Engineer: An arginine sits between two aspartates in an exposed loop of our target, a PemK/MazF family toxin from Sphingomonas. The binder is an antibody Fv, numbered sequentially along each chain.

Target: MIVVGVSKRAAAQKPRPFLVVQSDVFSDHATISLCPLTSVMSDTNLFRVSLEASPETGLDRDSEIQVDKLETLDRNEIVKIIGTIPITTMTRVDDALRRWLEL

Starting design: VH: EVQLVESGGGLVQPGRSLRLSCTTSGFEFSVRHMSWFRQAPGKGLEWVGFIRTKSQGSTAEYAAFVKGRFTISRDDSRSIAYLQMTSLKPEDTAVYYCSRYESYVFYYQYWGQGTLVTVSS VL: DILMTQTPLSLSVTPGQPASISCKSSQSLVNKYGNTNLYWYLQKPGQSPQLLIYEASNRASGVPERFSGSGSGTDFTLKIRRVEAEDVGVYYCMQALQFPITFGQGTKVEIK

Structure prediction before any mutation:
Amino acid sequence: MIVVGVSKRAAAQKPRPFLVVQSDVFSDHATISLCPLTSVMSDTNLFRVSLEASPETGLDRDSEIQVDKLETLDRNEIVKIIGTIPITTMTRVDDALRRWLEL
Amino acid sequence: EVQLVESGGGLVQPGRSLRLSCTTSGFEFSVRHMSWFRQAPGKGLEWVGFIRTKSQGSTAEYAAFVKGRFTISRDDSRSIAYLQMTSLKPEDTAVYYCSRYESYVFYYQYWGQGTLVTVSS
Amino acid sequence: DILMTQTPLSLSVTPGQPASISCKSSQSLVNKYGNTNLYWYLQKPGQSPQLLIYEASNRASGVPERFSGSGSGTDFTLKIRRVEAEDVGVYYCMQALQFPITFGQGTKVEIK
């Protein structure tokens, strides 16, 4: 699930896209674990996963999921849901998370 | 510092054309959608149109009142958005603003100071 | 096109008192994900518009906590808990569910 969120801790407090990586089993939890998205492409970062702009993703630009920047927002910091990702991309995110966390 | 400056307004006769410019600086223009708004003297705000980034084909959306008379375009190399107005009518008299689209919400935080277009004989 | 109707069109408020502005849309502003596409802007005298509230209830950066937005479906409210002299201007609601983007007529707020 791709959401737009605003961290109250961030100086700019600017809306930006995130991928929710938290299990749906914990959907009533007060905080949500997610990875930010960026449209600034990297050619050397092993912990970035490419994601295309599409009607399904709700992105207006091709982006990279920054798995190494895993963070937490309060549920009330989520502004809106904009889309979903393909299962194959989510598998790549899962693999990148296992490498980042040494699991 | 983010800056937007509208220019090209003035007095024109009905039926004539005018091109407005929105000159921008302090940010990467090529990755930003842009909107035009207007406000007739003593009246409310009105959305004129919206132009997408080059990566999204530089496609535009327009308000119903435009009816093919206005065209929004962009020059990413110069960081300028344009509003080409044709077949101008007295009801097009307004201050015209440009503003930068900030994110996946219609969040228009940065606005120019506006340029006045007066359509009168 | 989605028609946006504001009431009142003019409001005189004693400093320190609350103010409330209503905005009604001709159709629901909720999209398929449950997101509410309603925005509030303020235009102070002689200035360009500034964003106050996005997606019905979220304050924009730098907006004082005395401003709050609420509402559902077609009925929305902007509240100012204690009006200050700097809050004078014209307030607009705006829908962004679909093109064309449309505004309410504006509500002029002034100090009496």

Analyst: Every structure and outcome here is a model's prediction, untested by experiment. The starting design has no reliable placement on the target. Each new design is built on, and compared with, the best design so far.

Engineer: What about VH Q56->G in CDR-H2, VL N35->D in CDR-L1 and VL E55->Y in CDR-L2?

Analyst: The calculation disfavors them. Neither design docks convincingly, so contacts cannot say why.

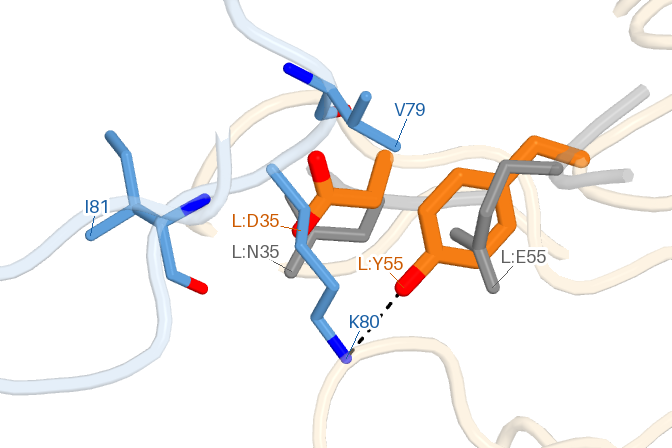
VL E55->Y and N35->D near target V79, K80 and I81, with old side chains gray, new ones orange and target residues blue. Dashes in these pictures mark polar contacts in a single prediction; some don't hold up in repeat predictions, and the text doesn't count them.

Engineer: And VH Y107->V in CDR-H3 with VL N35->Q?

Analyst: Predicted binding is reduced, again with no dependable interface to interpret. The starting design stays.

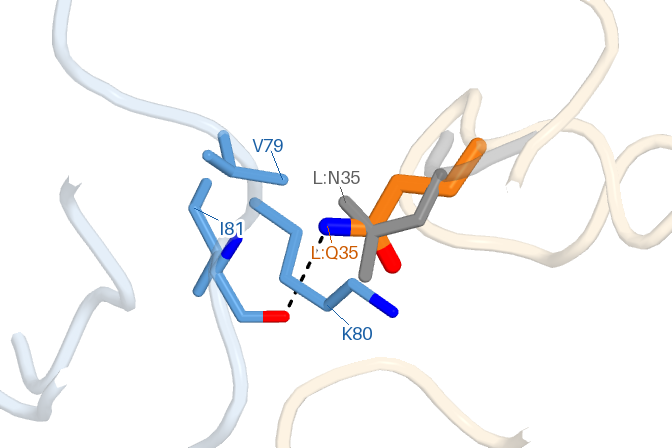
VL N35->Q near target V79, K80 and I81.

Engineer: What do VH V31->D in CDR-H1 and S55->D in CDR-H2 do?

Analyst: They are predicted to strengthen binding, and both carry forward. A defined complex appears, with each aspartate forming a salt bridge to target R61, the loop's arginine. VH D31 also packs against R61 and hydrogen-bonds to it through its own backbone. VH D55 bonds to the backbone of target D62, despite their like charges. Charge pairing plausibly anchors the loop, though neither mutation is isolated.

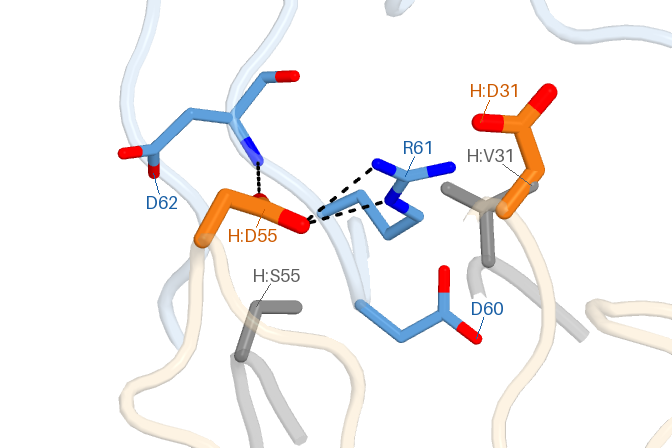
VH S55->D and V31->D beside target D60, R61 and D62.

Engineer: How about VH D55->S and Y107->L with VL Y33->R in CDR-L1?

Analyst: A large predicted loss, with no reliable docking. Serine gives up the charge paired with target R61, and arginine replaces a ring lying against target I81, I82 and G83. Either could matter; VH Y107 only grazed target K80.

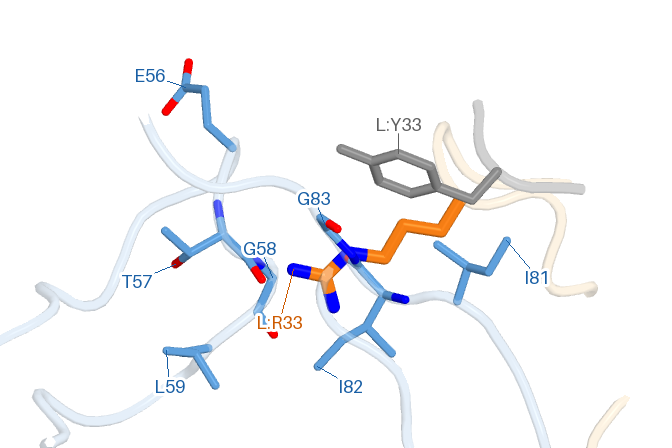
VL Y33->R overlaid on the earlier complex, near target I81, I82 and G83.

Engineer: And VH T53->D in CDR-H2, with Y104->M and V105->F in CDR-H3?

Analyst: These are expected to reduce affinity sharply, and the placement becomes uncertain. VH T53 touched target R61, and VH V105 touched target P15. VH Y104 had more to lose: it nestled among target V4, P17, L59 and I82 and hydrogen-bonded to D60 and K80. Methionine may fill that hydrophobic patch poorly.

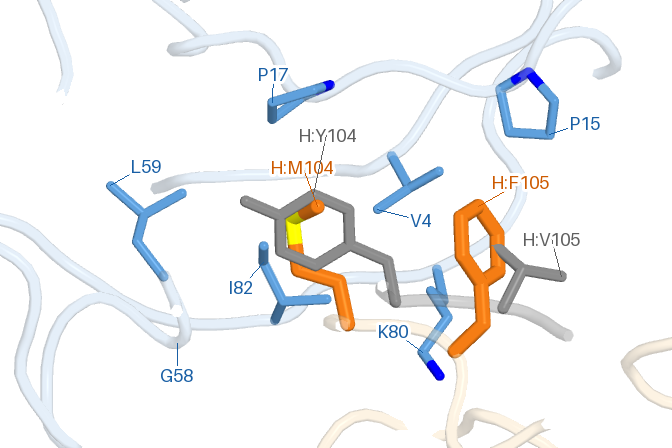
VH Y104->M and V105->F near target V4, P15, P17 and I82.

Engineer: What of VH D55->N, Y101->M in CDR-H3, and Y104->I?

Analyst: The calculation strongly disfavors them and finds no convincing complex. VH Y101 only brushed target D60, so the likelier causes are the lost charge at VH 55 and the lost ring at VH 104.

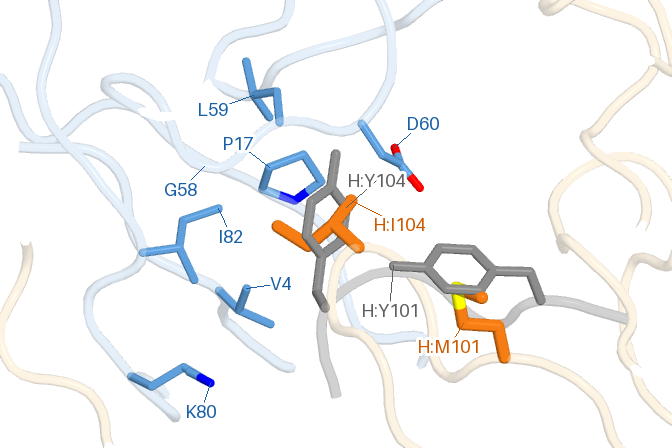
VH Y104->I and Y101->M near target V4, P17, D60 and I82.

Engineer: Suppose we take VH D31->N, H33->N in CDR-H1, and Y104->H?

Analyst: Predicted binding is greatly reduced, with no settled placement. The mutations remove a salt bridge to target R61, replace a histidine bonded to target D60's backbone, and offer the hydrophobic patch a smaller, more polar ring. Their shares cannot be separated.

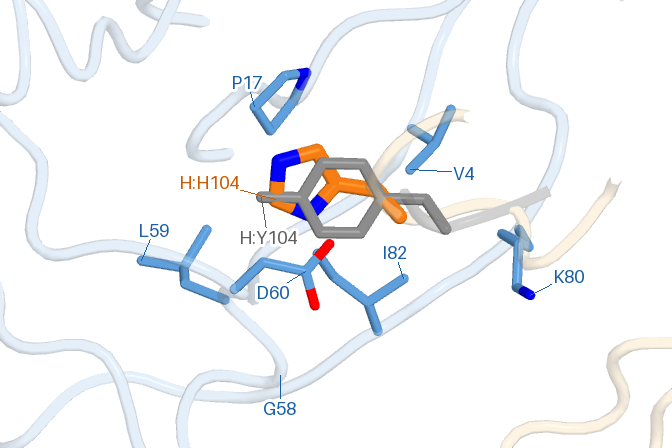
VH Y104->H near target V4, P17, L59 and I82.

Engineer: And VH D31->E with VL Y33->R?

Analyst: The pair is predicted to weaken binding greatly, and docking is again unreliable. Glutamate keeps the charge facing target R61, which casts suspicion on arginine against the isoleucines, though glutamate's extra length could also contribute.

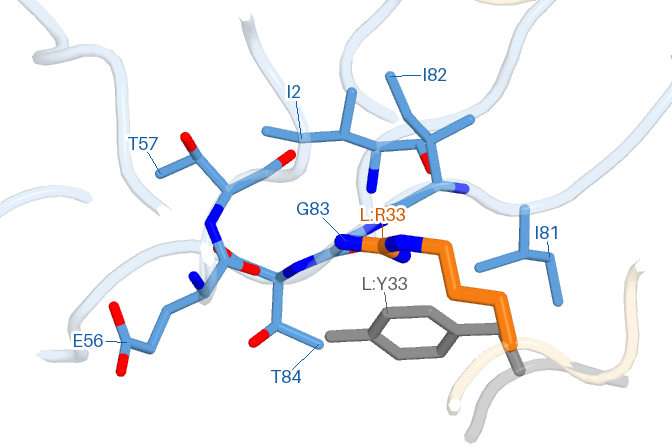
VL Y33->R overlaid on the earlier complex, near target I81, I82, G83 and T84.

Engineer: What about VH Y101->R, S103->E and V105->F, all in CDR-H3?

Analyst: A predicted gain, and all three join the best design so far. VH R101 turns a glancing contact with target D60 into a salt bridge. VH E103 trades serine's hydrogen bond to D60 for a salt bridge to R61, although it sits near D60's like charge. VH F105 extends the packing from target P15 to V79 and K80. Nearby, VH H33 and T53 now bond to D60's side chain and backbone, respectively. Better charge matching and wider packing may both help.

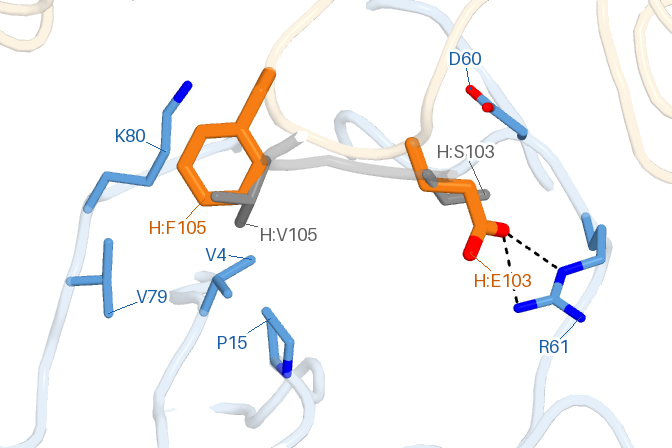
VH V105->F and S103->E near target P15, D60, R61, V79 and K80.

Engineer: How does VH Y104->Q fare with VL N35->F and E55->D?

Analyst: It is strongly disfavored by the calculation, leaving no trustworthy complex. Polar glutamine replaces the ring on the hydrophobic patch. VL N35 had packed against target K80 and bonded to I81's backbone, which phenylalanine's side chain cannot do. The shorter VL D55 may miss glutamate's salt bridge to K80.

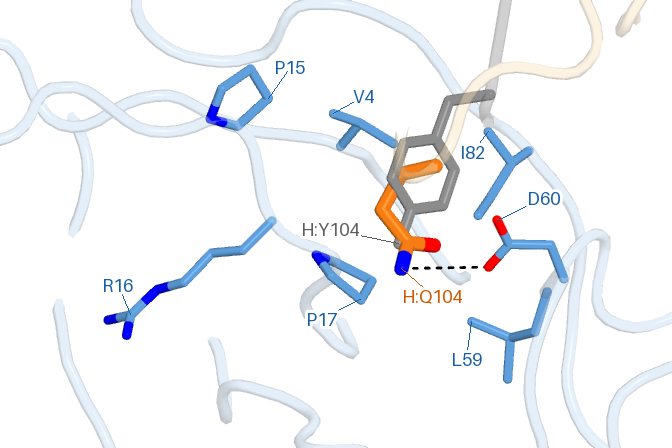
VH Y104->Q near target V4, P17 and I82.

Engineer: And VH T53->Q with D55->I?

Analyst: Predicted binding falls steeply, though the Fv still docks. VH Q53 keeps the bond to target D60's backbone, but VH I55 loses aspartate's contacts with R61 and D62, including the backbone hydrogen bond. VH D31's salt bridge also goes. This suggests the loop needs a polar partner at VH 55.

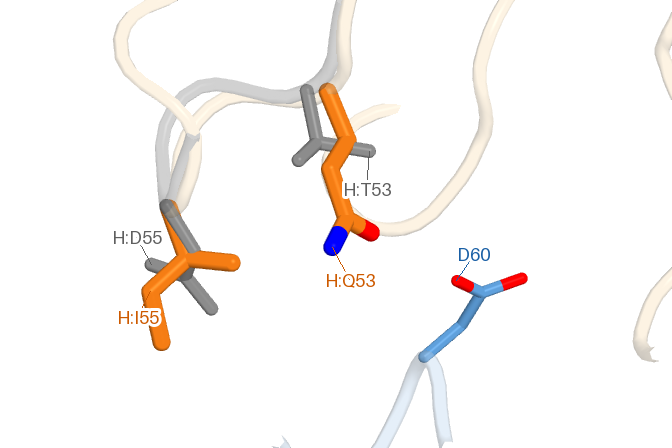
VH D55->I and T53->Q near target D60, with the old binder overlaid on the new complex.

Engineer: What if VH D55->I comes with VH Y104->Q and VL N35->R?

Analyst: That is expected to reduce affinity greatly, with no clear placement. It disturbs contacts with both the loop and the hydrophobic patch, and may put a positive charge beside target K80.

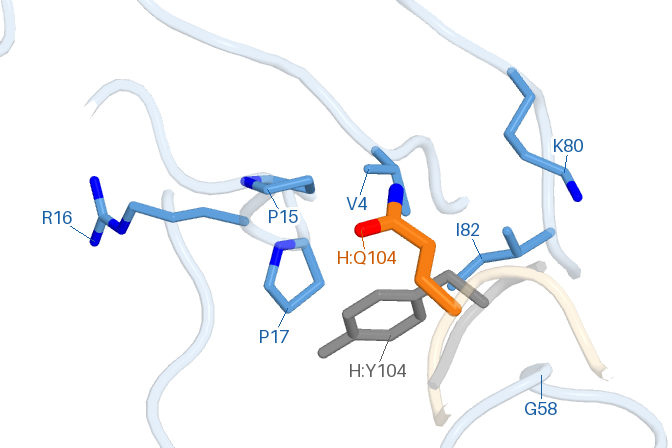
VH Y104->Q overlaid on the earlier complex, near target V4, P17 and I82.

Engineer: How about VH D31->Y with VL N35->S?

Analyst: Predicted binding is essentially unchanged, so neither is kept. VH Y31 still leans on target R61 without a salt bridge, while VL S35 loses the backbone bond and only skims target K80 and I81. Both bonds seem dispensable here, the first perhaps because VH E103 also pairs with R61.

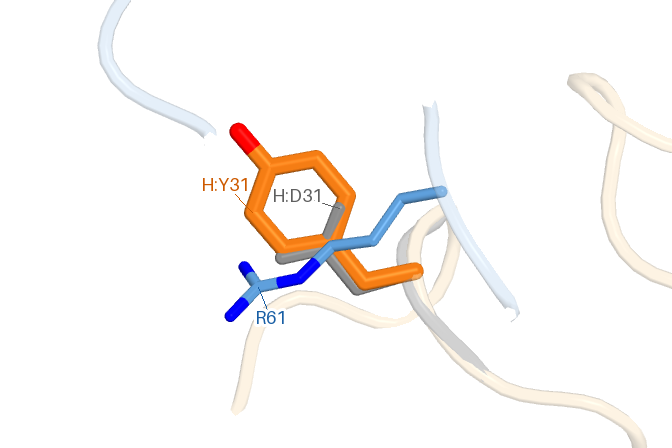
VH D31->Y beside target R61.

Engineer: And VH R101->P with E103->L?

Analyst: A large predicted loss, and the complex is no longer well defined. The salt bridges these residues made to target D60 and R61 become impossible, and proline may also distort CDR-H3.

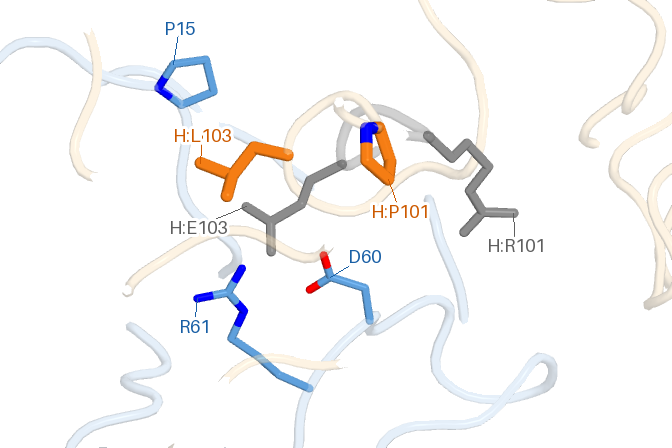
VH E103->L and R101->P near target P15, D60 and R61.

Engineer: What do VH D31->T, VH Y104->F and VL N35->T give?

Analyst: The calculation sees little difference, and the best design so far stands. VH F104 preserves tyrosine's packing against target V4, P17 and I82 and its backbone bond to K80, so the ring appears to matter more than the hydroxyl. VH T31 still touches target R61 without the salt bridge, and VL T35 retains only faint contact with target K80 and I81.

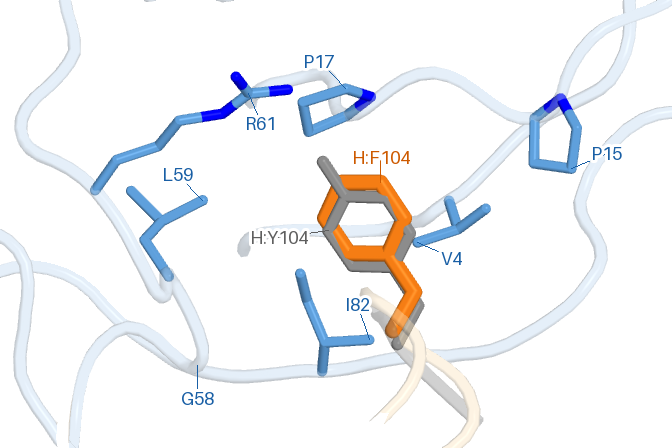
VH Y104->F near target V4, P17 and I82.

Engineer: What about VH Q56->Y and G57->R in CDR-H2, with F106->H in CDR-H3?

Analyst: They are expected to enhance affinity, and all three carry forward. VH Y56 keeps glutamine's contacts with target A53, S54 and L59's backbone, adding packing against P55 and D60 and a bond to S54's backbone. VH R57, like the glycine, has no lasting contact, and VH H106 newly grazes target D60. The broad tyrosine ring is the likeliest contributor, though it is not isolated.

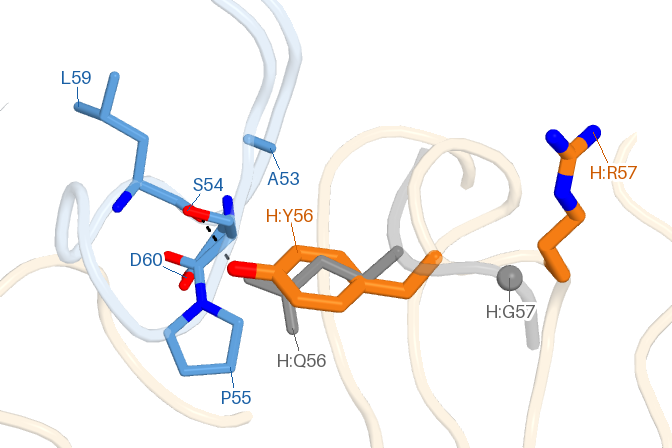
VH Q56->Y and G57->R near target A53, S54, P55, L59 and D60.

Engineer: And VH Y56->Q with R101->N?

Analyst: Predicted binding is much reduced. VH Q56 keeps the hydrogen bonds to the target backbone but stops packing against P55 and D60. VH N101 loses arginine's salt bridge to D60, and VH Y104's backbone bond shifts from target K80 to D60. Lost ring area and lost charge could both be responsible.

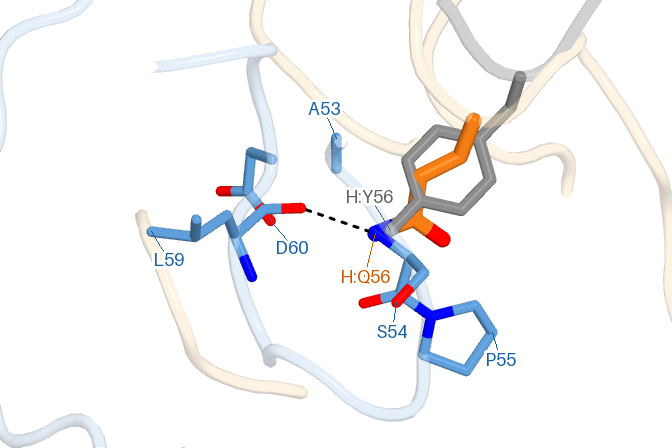
VH Y56->Q near target A53, S54, P55, L59 and D60.

Engineer: Which design is best overall?

Analyst: The one carrying VH V31->D, S55->D, Q56->Y, G57->R, Y101->R, S103->E, V105->F and F106->H, with VL unchanged. Its predicted binding is far better than the start's, though confidence in the interface is only moderate.

Final design: VH: EVQLVESGGGLVQPGRSLRLSCTTSGFEFSDRHMSWFRQAPGKGLEWVGFIRTKDYRSTAEYAAFVKGRFTISRDDSRSIAYLQMTSLKPEDTAVYYCSRREEYFHYYQYWGQGTLVTVSS VL: DILMTQTPLSLSVTPGQPASISCKSSQSLVNKYGNTNLYWYLQKPGQSPQLLIYEASNRASGVPERFSGSGSGTDFTLKIRRVEAEDVGVYYCMQALQFPITFGQGTKVEIK

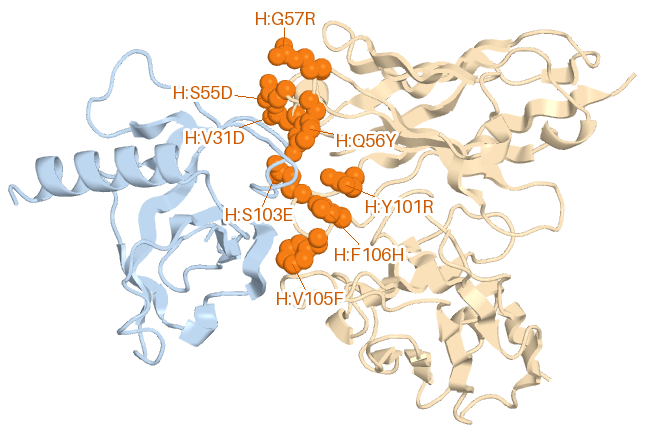
The whole final complex, with the target pale blue, the binder pale orange and the mutated side chains as orange spheres.

Engineer: So what does this target want from a binder?

Analyst: The predictions favor complementary charges around its D60, R61 and D62 loop: arginine at VH 101, glutamate at VH 103 and hydrogen-bonding aspartate at VH 55, supported by VH H33 and T53. They favor aromatic rings on the neighboring surfaces: tyrosine or phenylalanine at VH 104 against target V4, P17 and I82, VH F105 against P15 and V79, VH Y56 against A53 to P55, and VL Y33 against I81 to G83. VL E55 pairs with target K80. Once these are in place, VH 31 tolerates tyrosine or threonine, and VL 35 accepts small polar residues.

Though the evidence comes from combined mutations, the predictions argue against neutralizing VH 55, 101 or 103, putting aliphatic or more polar residues at VH 104, and placing arginine at VL 33.